Biochemist: The target is a cupin type-2 domain-containing protein, possibly just one domain of it.

Its sequence is: MQITRSSINTVKGPADWFTGDVYIDAVAAAPPPSRVSANLVHFMPGARTHWHRHPLSQTVFVTEGVGLCQRRGGPVEVIRPGDRVLFEADEEHWHGAAPNRLMVHLAINEADADHDVVHWLTPVTDEEYAAAPATD

The starting minibinder, 72 residues long, is: QKRPGIVEETLVGIKARIKRRGLSPEELEKLMEAAAEKVVEKFYEDRGDYSDEDRRDLRRHVLYIFRRLVGR

The two are predicted to dock like this:
């Protein structure tokens, strides 16, 4: 049993991977042979990931605010606290906050046998982002 | 290179003021609270699609971020 007491290890999400202000708290980094990691990700209004994919899956669990997500070729979907999203292996996608609301979610990732977790692609354009449905 | 967002710009300003003058814990908290209010005002300056609750939630969360990053 390992207890990590509350410690502040928040970092700003880099501009190579995010549009807008995003802040990341490390939650879990499982020791070998496990390859699971988890982060709590804070998106300011309008902030979002770039398009990306995972060699395995990613699970996103929304804890606060109002979020948006989209798989390549699908519609923009609204996600709310308590919602869980499974992004499947190699599924290109993005997620972020609504234009007028912050969003916070837990992200659970799994590295493959080569230690690859994510492949970052292009930014989500304002036009792609503006296709979001109303967040009422 | 991308322009820093309003939260990041405001954080840099807070840290610079701490270095320039030094602040008591109470003075620092008041500075962060005022800074968080201005950040929220900036996010919503051209919008009418938010509630008072949405505004208060964003303010609390911005202040949470400031407290975590200024204390480093």
């Amino acid at each position: 049993m390992q207890i990590t007491r509350s410690s502040i290890n928040t970092v700003k999400g880099p501009a190579d991977w995010f549009t807008g202000d995003v802040y990341i708290d490390a939650v879990a980094a499982a020791p070998p042979p496990s390859r699971v990691s988890a982060n709590l990700v804070h998106f300011m209004p309008g902030a979002r990931t770039h398009w990306h994919r995972h060699p395995l899956s990613q699970t996103v669990f929304v804890t606060e605010g109002v979020g948006l997500c989209q798989r390549r070729g699908g519609p923009v979907e609204v996600i709310r606290p308590g919602d869980r999203v499974l992004f499947e292996a190699d599924e290109e996608h993005w997620h972020g906050a609504a234009p007028n609301r912050l969003m916070v979610h837990l992200a659970i990732n799994e590295a493959d046998a080569d230690h690859d977790v994510v492949h970052w692609l292009t930014p989500v354009t304002d036009e792609e982002y503006a296709a979001a449905p109303a967040t009422d | 290179q991308k322009r820093p967002g309003i939260v990041e710009e405001t954080l840099v300003g807070i840290k610079a003021r701490i270095k320039r003058r030094g602040l008591s814990p109470e003075e620092l908290e008041k500075l962060m609270e005022a800074a968080a209010e201005k950040v929220v005002e900036k996010f919503y300056e051209d919008r009418g699609d938010y509630s008072d609750e949405d505004r208060r939630d964003l303010r609390r969360h911005v202040l949470y971020i400031f407290r975590r990053l200024v204390g480093r």

Where is the site?

Structural biologist: It spans target strands carrying Y23, D25 and H42, and loops carrying T10, D21, M44 and N100 to L102. The binder meets it with the start of helix 1, the end of helix 2 and a face of helix 3. Every structure and outcome here is a prediction, with no experiment behind it.

Biochemist: What does I6R/V7R do in binder helix 1?

Structural biologist: It comes out behind in the prediction. Both original residues make backbone hydrogen bonds to target D21, and V7 nestles against target D21, Y23 and M44. Arginine probably fits poorly there, but the candidate cannot be placed reliably, and neither mutation is isolated.

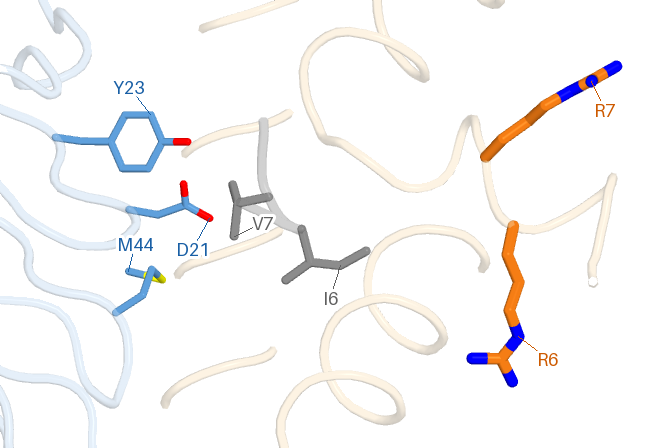
I6R/V7R overlaid on the earlier pose near target D21, Y23 and M44, with old side chains gray, new ones orange and target residues blue. The close-ups each come from a single predicted structure, whose polar contacts are dashed; the discussion ignores those that don't recur across predictions.

Biochemist: And R72Q, at the binder's C-terminus?

Structural biologist: Computed binding is about the same. Arginine has no stable partner, and glutamine only grazes target I8. Binder G5 and I6 lose their backbone bonds to target D21 at no evident cost.

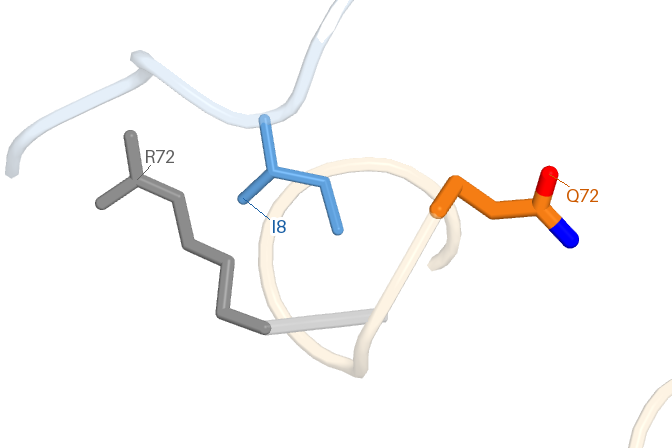
R72Q near target I8, with the old binder overlaid on the new pose.

Biochemist: What about V7R/Y44F?

Structural biologist: A large predicted loss, with no reliable pose. Binder Y44, in helix 2, hydrogen-bonds to the backbone of target N100, and phenylalanine lacks its hydroxyl. That may compound the cost of replacing the small, nonpolar V7, though their shares are unknown.

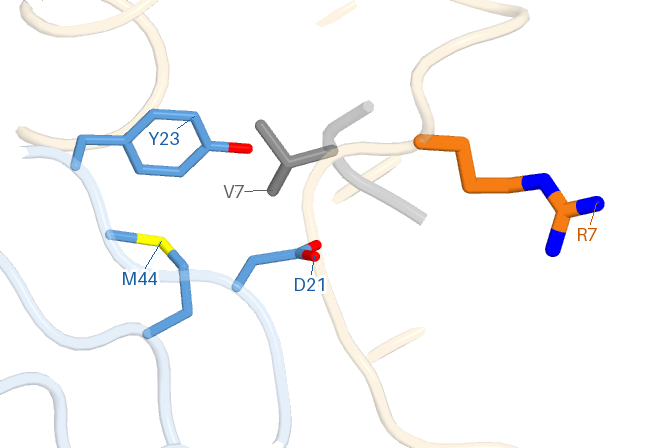
V7R beside target D21, Y23 and M44.

Biochemist: How does G5H fare, in the loop before helix 1?

Structural biologist: It is favored by the calculation and becomes the best design so far. Glycine offers only a backbone bond to target D21, whereas histidine hydrogen-bonds to D21 and rests against target G20. Binder P4 and E8 also gain backbone bonds to D21, suggesting a better seated loop, although binder F43 leaves target M44.

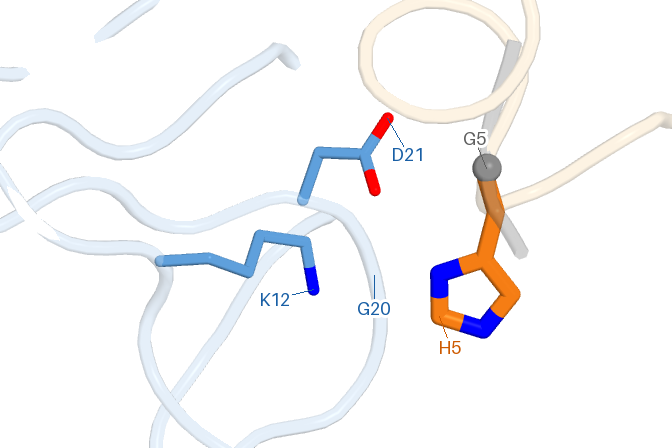
G5H with target K12, G20 and D21.

Biochemist: With H5 in place, what does D57L do in helix 3?

Structural biologist: Computed binding goes up, and the mutation is kept. Aspartate forms a salt bridge with target R101 but sits near the negative target E64. Leucine gives up the bridge and lies against target L102. Relief of repulsion and the new hydrophobic contact plausibly outweigh that sacrifice.

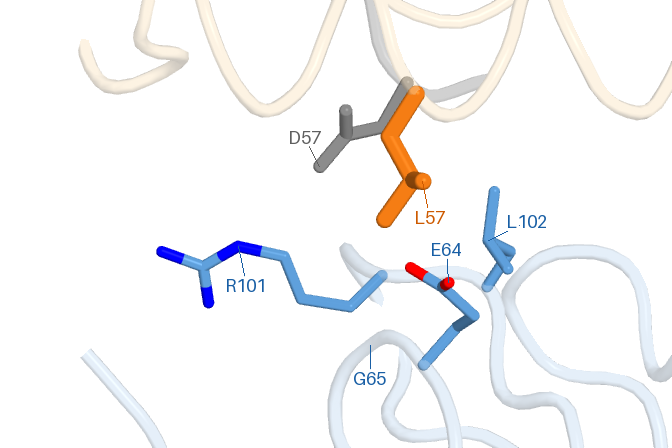
D57L among target E64, G65, R101 and L102.

Biochemist: What happens with Q1S/E8D?

Structural biologist: The prediction is level, so neither is kept. Serine loses the binder terminus's faint contact with target P45 and G46. Aspartate drops the side-chain hydrogen bond to target Y23, but still touches target K12 and keeps the backbone bonds to target D21 and Y23.

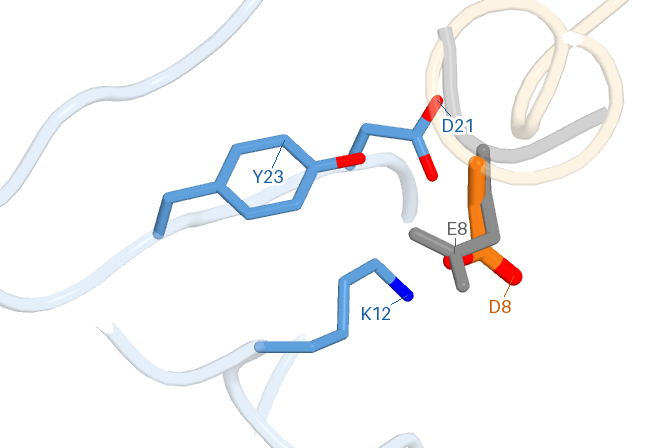
E8D beside target K12, D21 and Y23.

Biochemist: And R68L, late in helix 3?

Structural biologist: It is strongly disfavored by the calculation. Arginine lies along target I8 and T10, hydrogen-bonding to T10 and the I8 backbone. Leucine retains only contact with T10. A new bond from binder H61 to target E64 does not compensate, so this target loop seems to need a long hydrogen-bond donor.

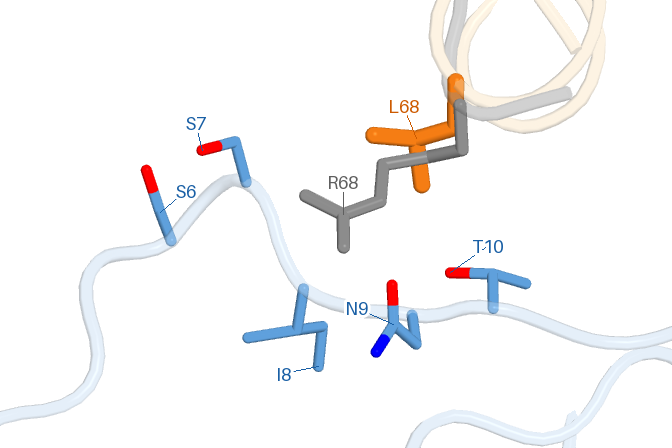
R68L against the target loop from S6 to T10.

Biochemist: What about the pair H61F/R68L?

Structural biologist: It falls far behind in the prediction. Binder position 61 trades target L102 for target Y23, H42 and M44, while leucine again lacks the arginine's bonds. Binder E8 also loses its bonds to target Y23, and binder R60 its salt bridge to target E64. R68L could explain the result alone, leaving the effect of H61F unclear.

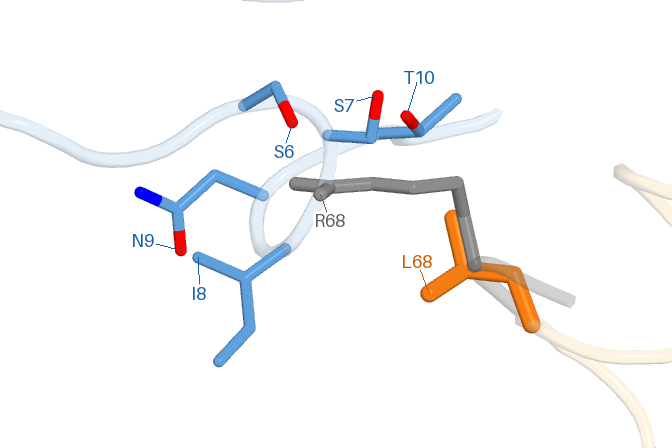
R68L near target S6, S7, I8, N9 and T10.

Biochemist: How does E8H compare?

Structural biologist: It ties in silico and is set aside. Like aspartate, histidine keeps the contact with target K12 and the backbone bonds while losing the side-chain bond to target Y23, which therefore looks dispensable.

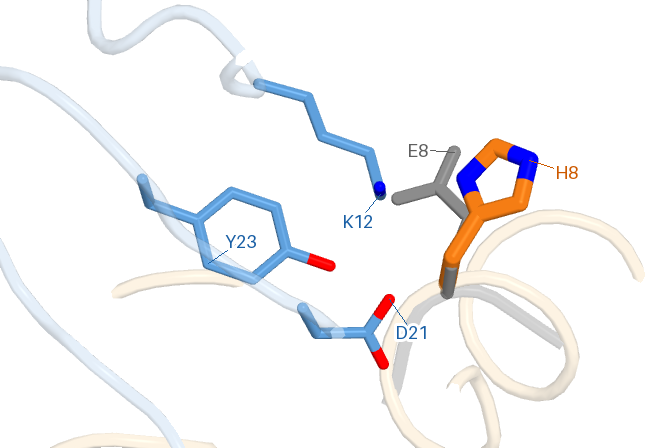
E8H with target K12, D21 and Y23.

Biochemist: And Q1S/L57Y?

Structural biologist: Computed binding goes down. Serine has no stable contact. Tyrosine still touches target L102 and hydrogen-bonds to target E64, but binder R60 loses its bridge to E64, and binder D54 its close fit against target R101. The ring may disturb those neighbors. Since Q1S appeared in a neutral candidate, L57Y is the likelier cause.

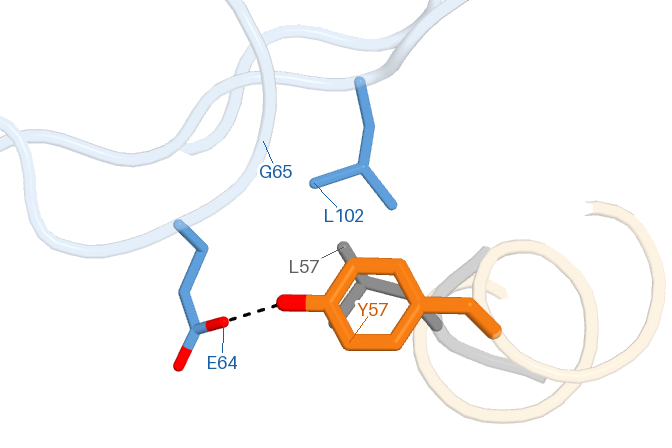
L57Y beside target E64, G65 and L102.

Biochemist: What does R68F do?

Structural biologist: It underperforms badly in silico. The ring touches target S7 and I8 but cannot supply arginine's hydrogen bonds, and binder Y64 loses its hold on target D25 and H42. As with leucine, nonpolar contact appears a poor substitute here.

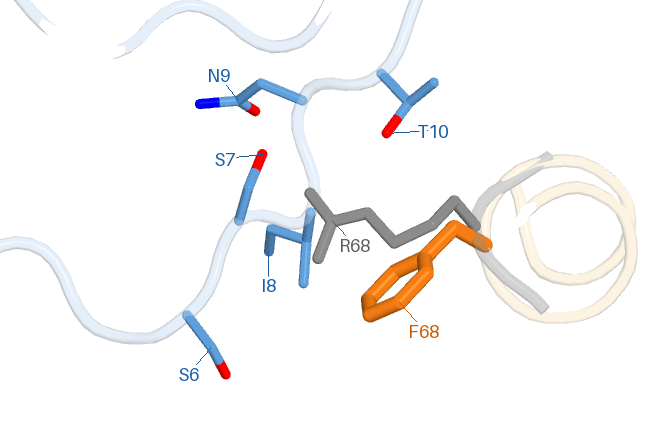
R68F against target residues S6 to T10.

Biochemist: And I65N, also in helix 3?

Structural biologist: A predicted loss. Both side chains touch target Y23, and binder H61 gains a bond to target E64, so the contacts alone don't explain it. Polar asparagine presumably covers an aromatic ring less well than isoleucine.

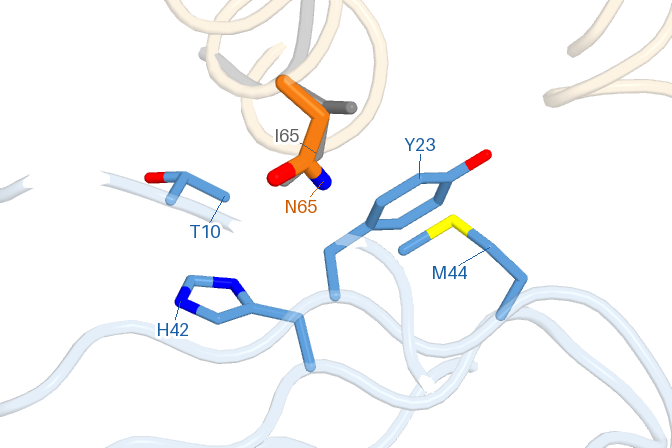
I65N among target T10, Y23, H42 and M44.

Biochemist: What about E8W?

Structural biologist: Computed binding hardly moves, and it isn't kept. Tryptophan leans on target K12 and Y23 and preserves the backbone bonds. The side-chain bond to Y23 goes, as does binder H5's bond to target D21, perhaps offsetting the added contact.

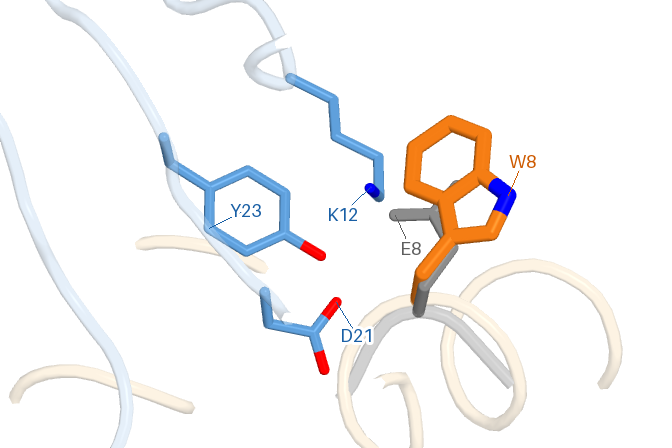
E8W near target K12, D21 and Y23.

Biochemist: How does I6L/E8Q fare?

Structural biologist: It comes out ahead in the prediction, joining G5H and D57L in the best design so far. Leucine only brushes target D21, as isoleucine does, and glutamine repeats glutamate's contacts with target K12, D21 and Y23. The contacts don't explain the gain, and neither mutation can take sole credit.

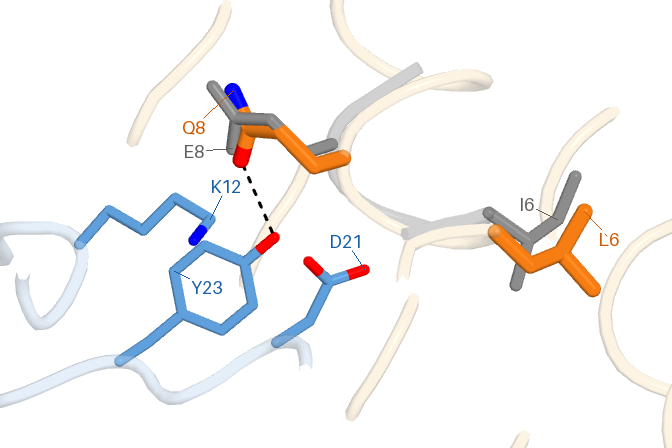
I6L/E8Q with target K12, D21 and Y23.

Biochemist: On that background, what does L11I/H61N do?

Structural biologist: There is no clear predicted change, so neither is adopted. Isoleucine reaches target Y23, where leucine has no lasting contact. Asparagine keeps histidine's contact with target L102 and adds hydrogen bonds to target H42 and E64. Extra contacts need not improve a design.

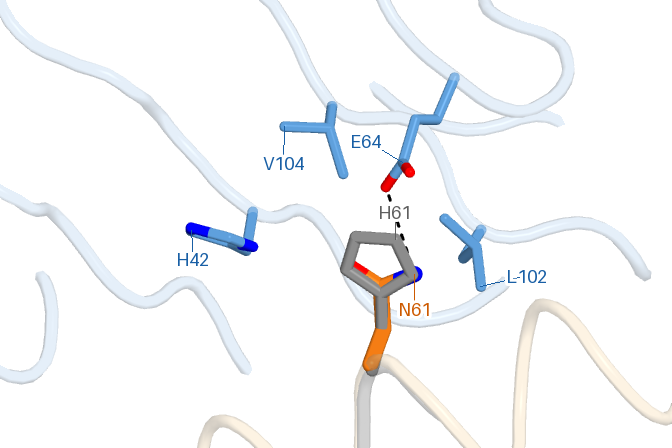
H61N among target H42, E64, L102 and V104.

Biochemist: And L69Q, in helix 3?

Structural biologist: It is disfavored by the calculation. Leucine covers target T10 and Y23, while glutamine stays on Y23 and bonds to the T10 backbone. Binder R68 rearranges its loop bonds, losing the one to target I8, and binder R47 loses its bond to target N100. Either reduced hydrophobic cover or these shifts could be responsible.

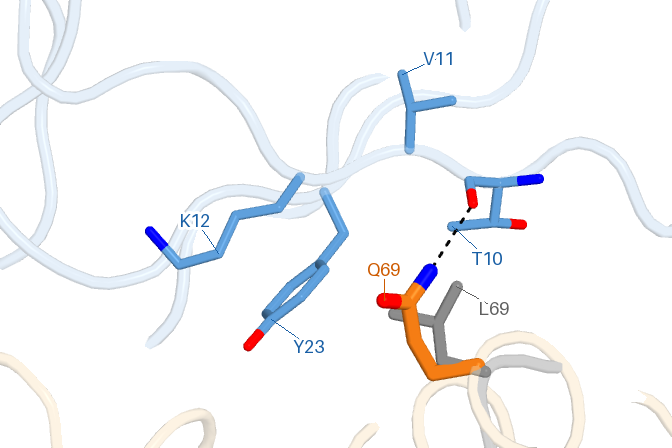
L69Q beside target T10, V11, K12 and Y23.

Biochemist: What does H61N do alone?

Structural biologist: It is level in the prediction, so histidine stays. The bonds to target H42 and E64 reappear, while binder R68 no longer lies against target I8. The new bonds may merely repay the cost of stripping water from polar groups.

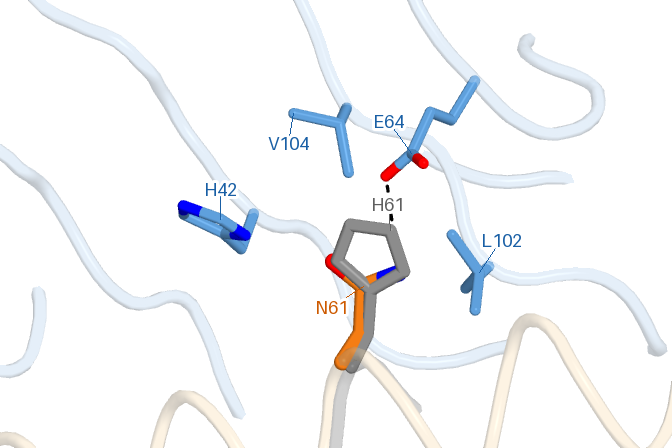
H61N with target H42, E64, L102 and V104.

Biochemist: And Q8I/L58Y?

Structural biologist: It underperforms in silico. Isoleucine keeps the backbone bonds but loses the side-chain bond to target Y23. Tyrosine adds target M44 to leucine's partners, target P45 and L102. Meanwhile binder Y50 leaves target N100, and binder D49 nears the like-charged target D136. Given the tolerance at binder position 8, I suspect tyrosine's bulk, though it isn't isolated.

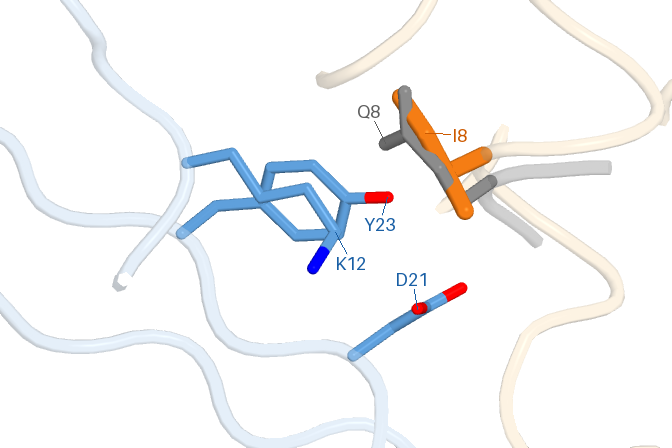
Q8I near target K12, D21 and Y23.

Biochemist: Which design is best overall?

Structural biologist: The one carrying G5H/I6L/E8Q/D57L, a large predicted gain over the start, with a confidently modelled interface.

Its sequence is: QKRPHLVQETLVGIKARIKRRGLSPEELEKLMEAAAEKVVEKFYEDRGDYSDEDRRLLRRHVLYIFRRLVGR

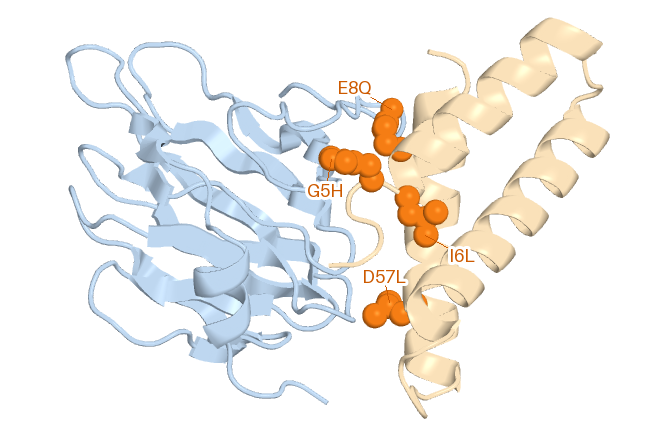
The final complex, with the target pale blue, the binder pale orange and the G5H/I6L/E8Q/D57L side chains as orange spheres.

Biochemist: So what does this target want from a binder?

Structural biologist: The predictions favor arginine at binder position 68, hydrogen-bonding to the target loop from S6 to T10. They favor aliphatic side chains along helix 3, with binder I65 and L69 over target Y23, and binder L57 and probably L58 against target L102. Around target D21, they favor binder H5, the backbone bonds entering helix 1, and L6 with Q8 as a pair. Binder V7 and Y44 look worth keeping, while position 8 accepts varied side chains and 61 takes histidine or asparagine.

In the binder, they argue against nonpolar replacements at 68, polar amides at 65 or 69, and an acid at 57 beside target E64. With less certainty, because the mutations come in pairs, they also disfavor arginine at 7 and tyrosine at 57 or 58.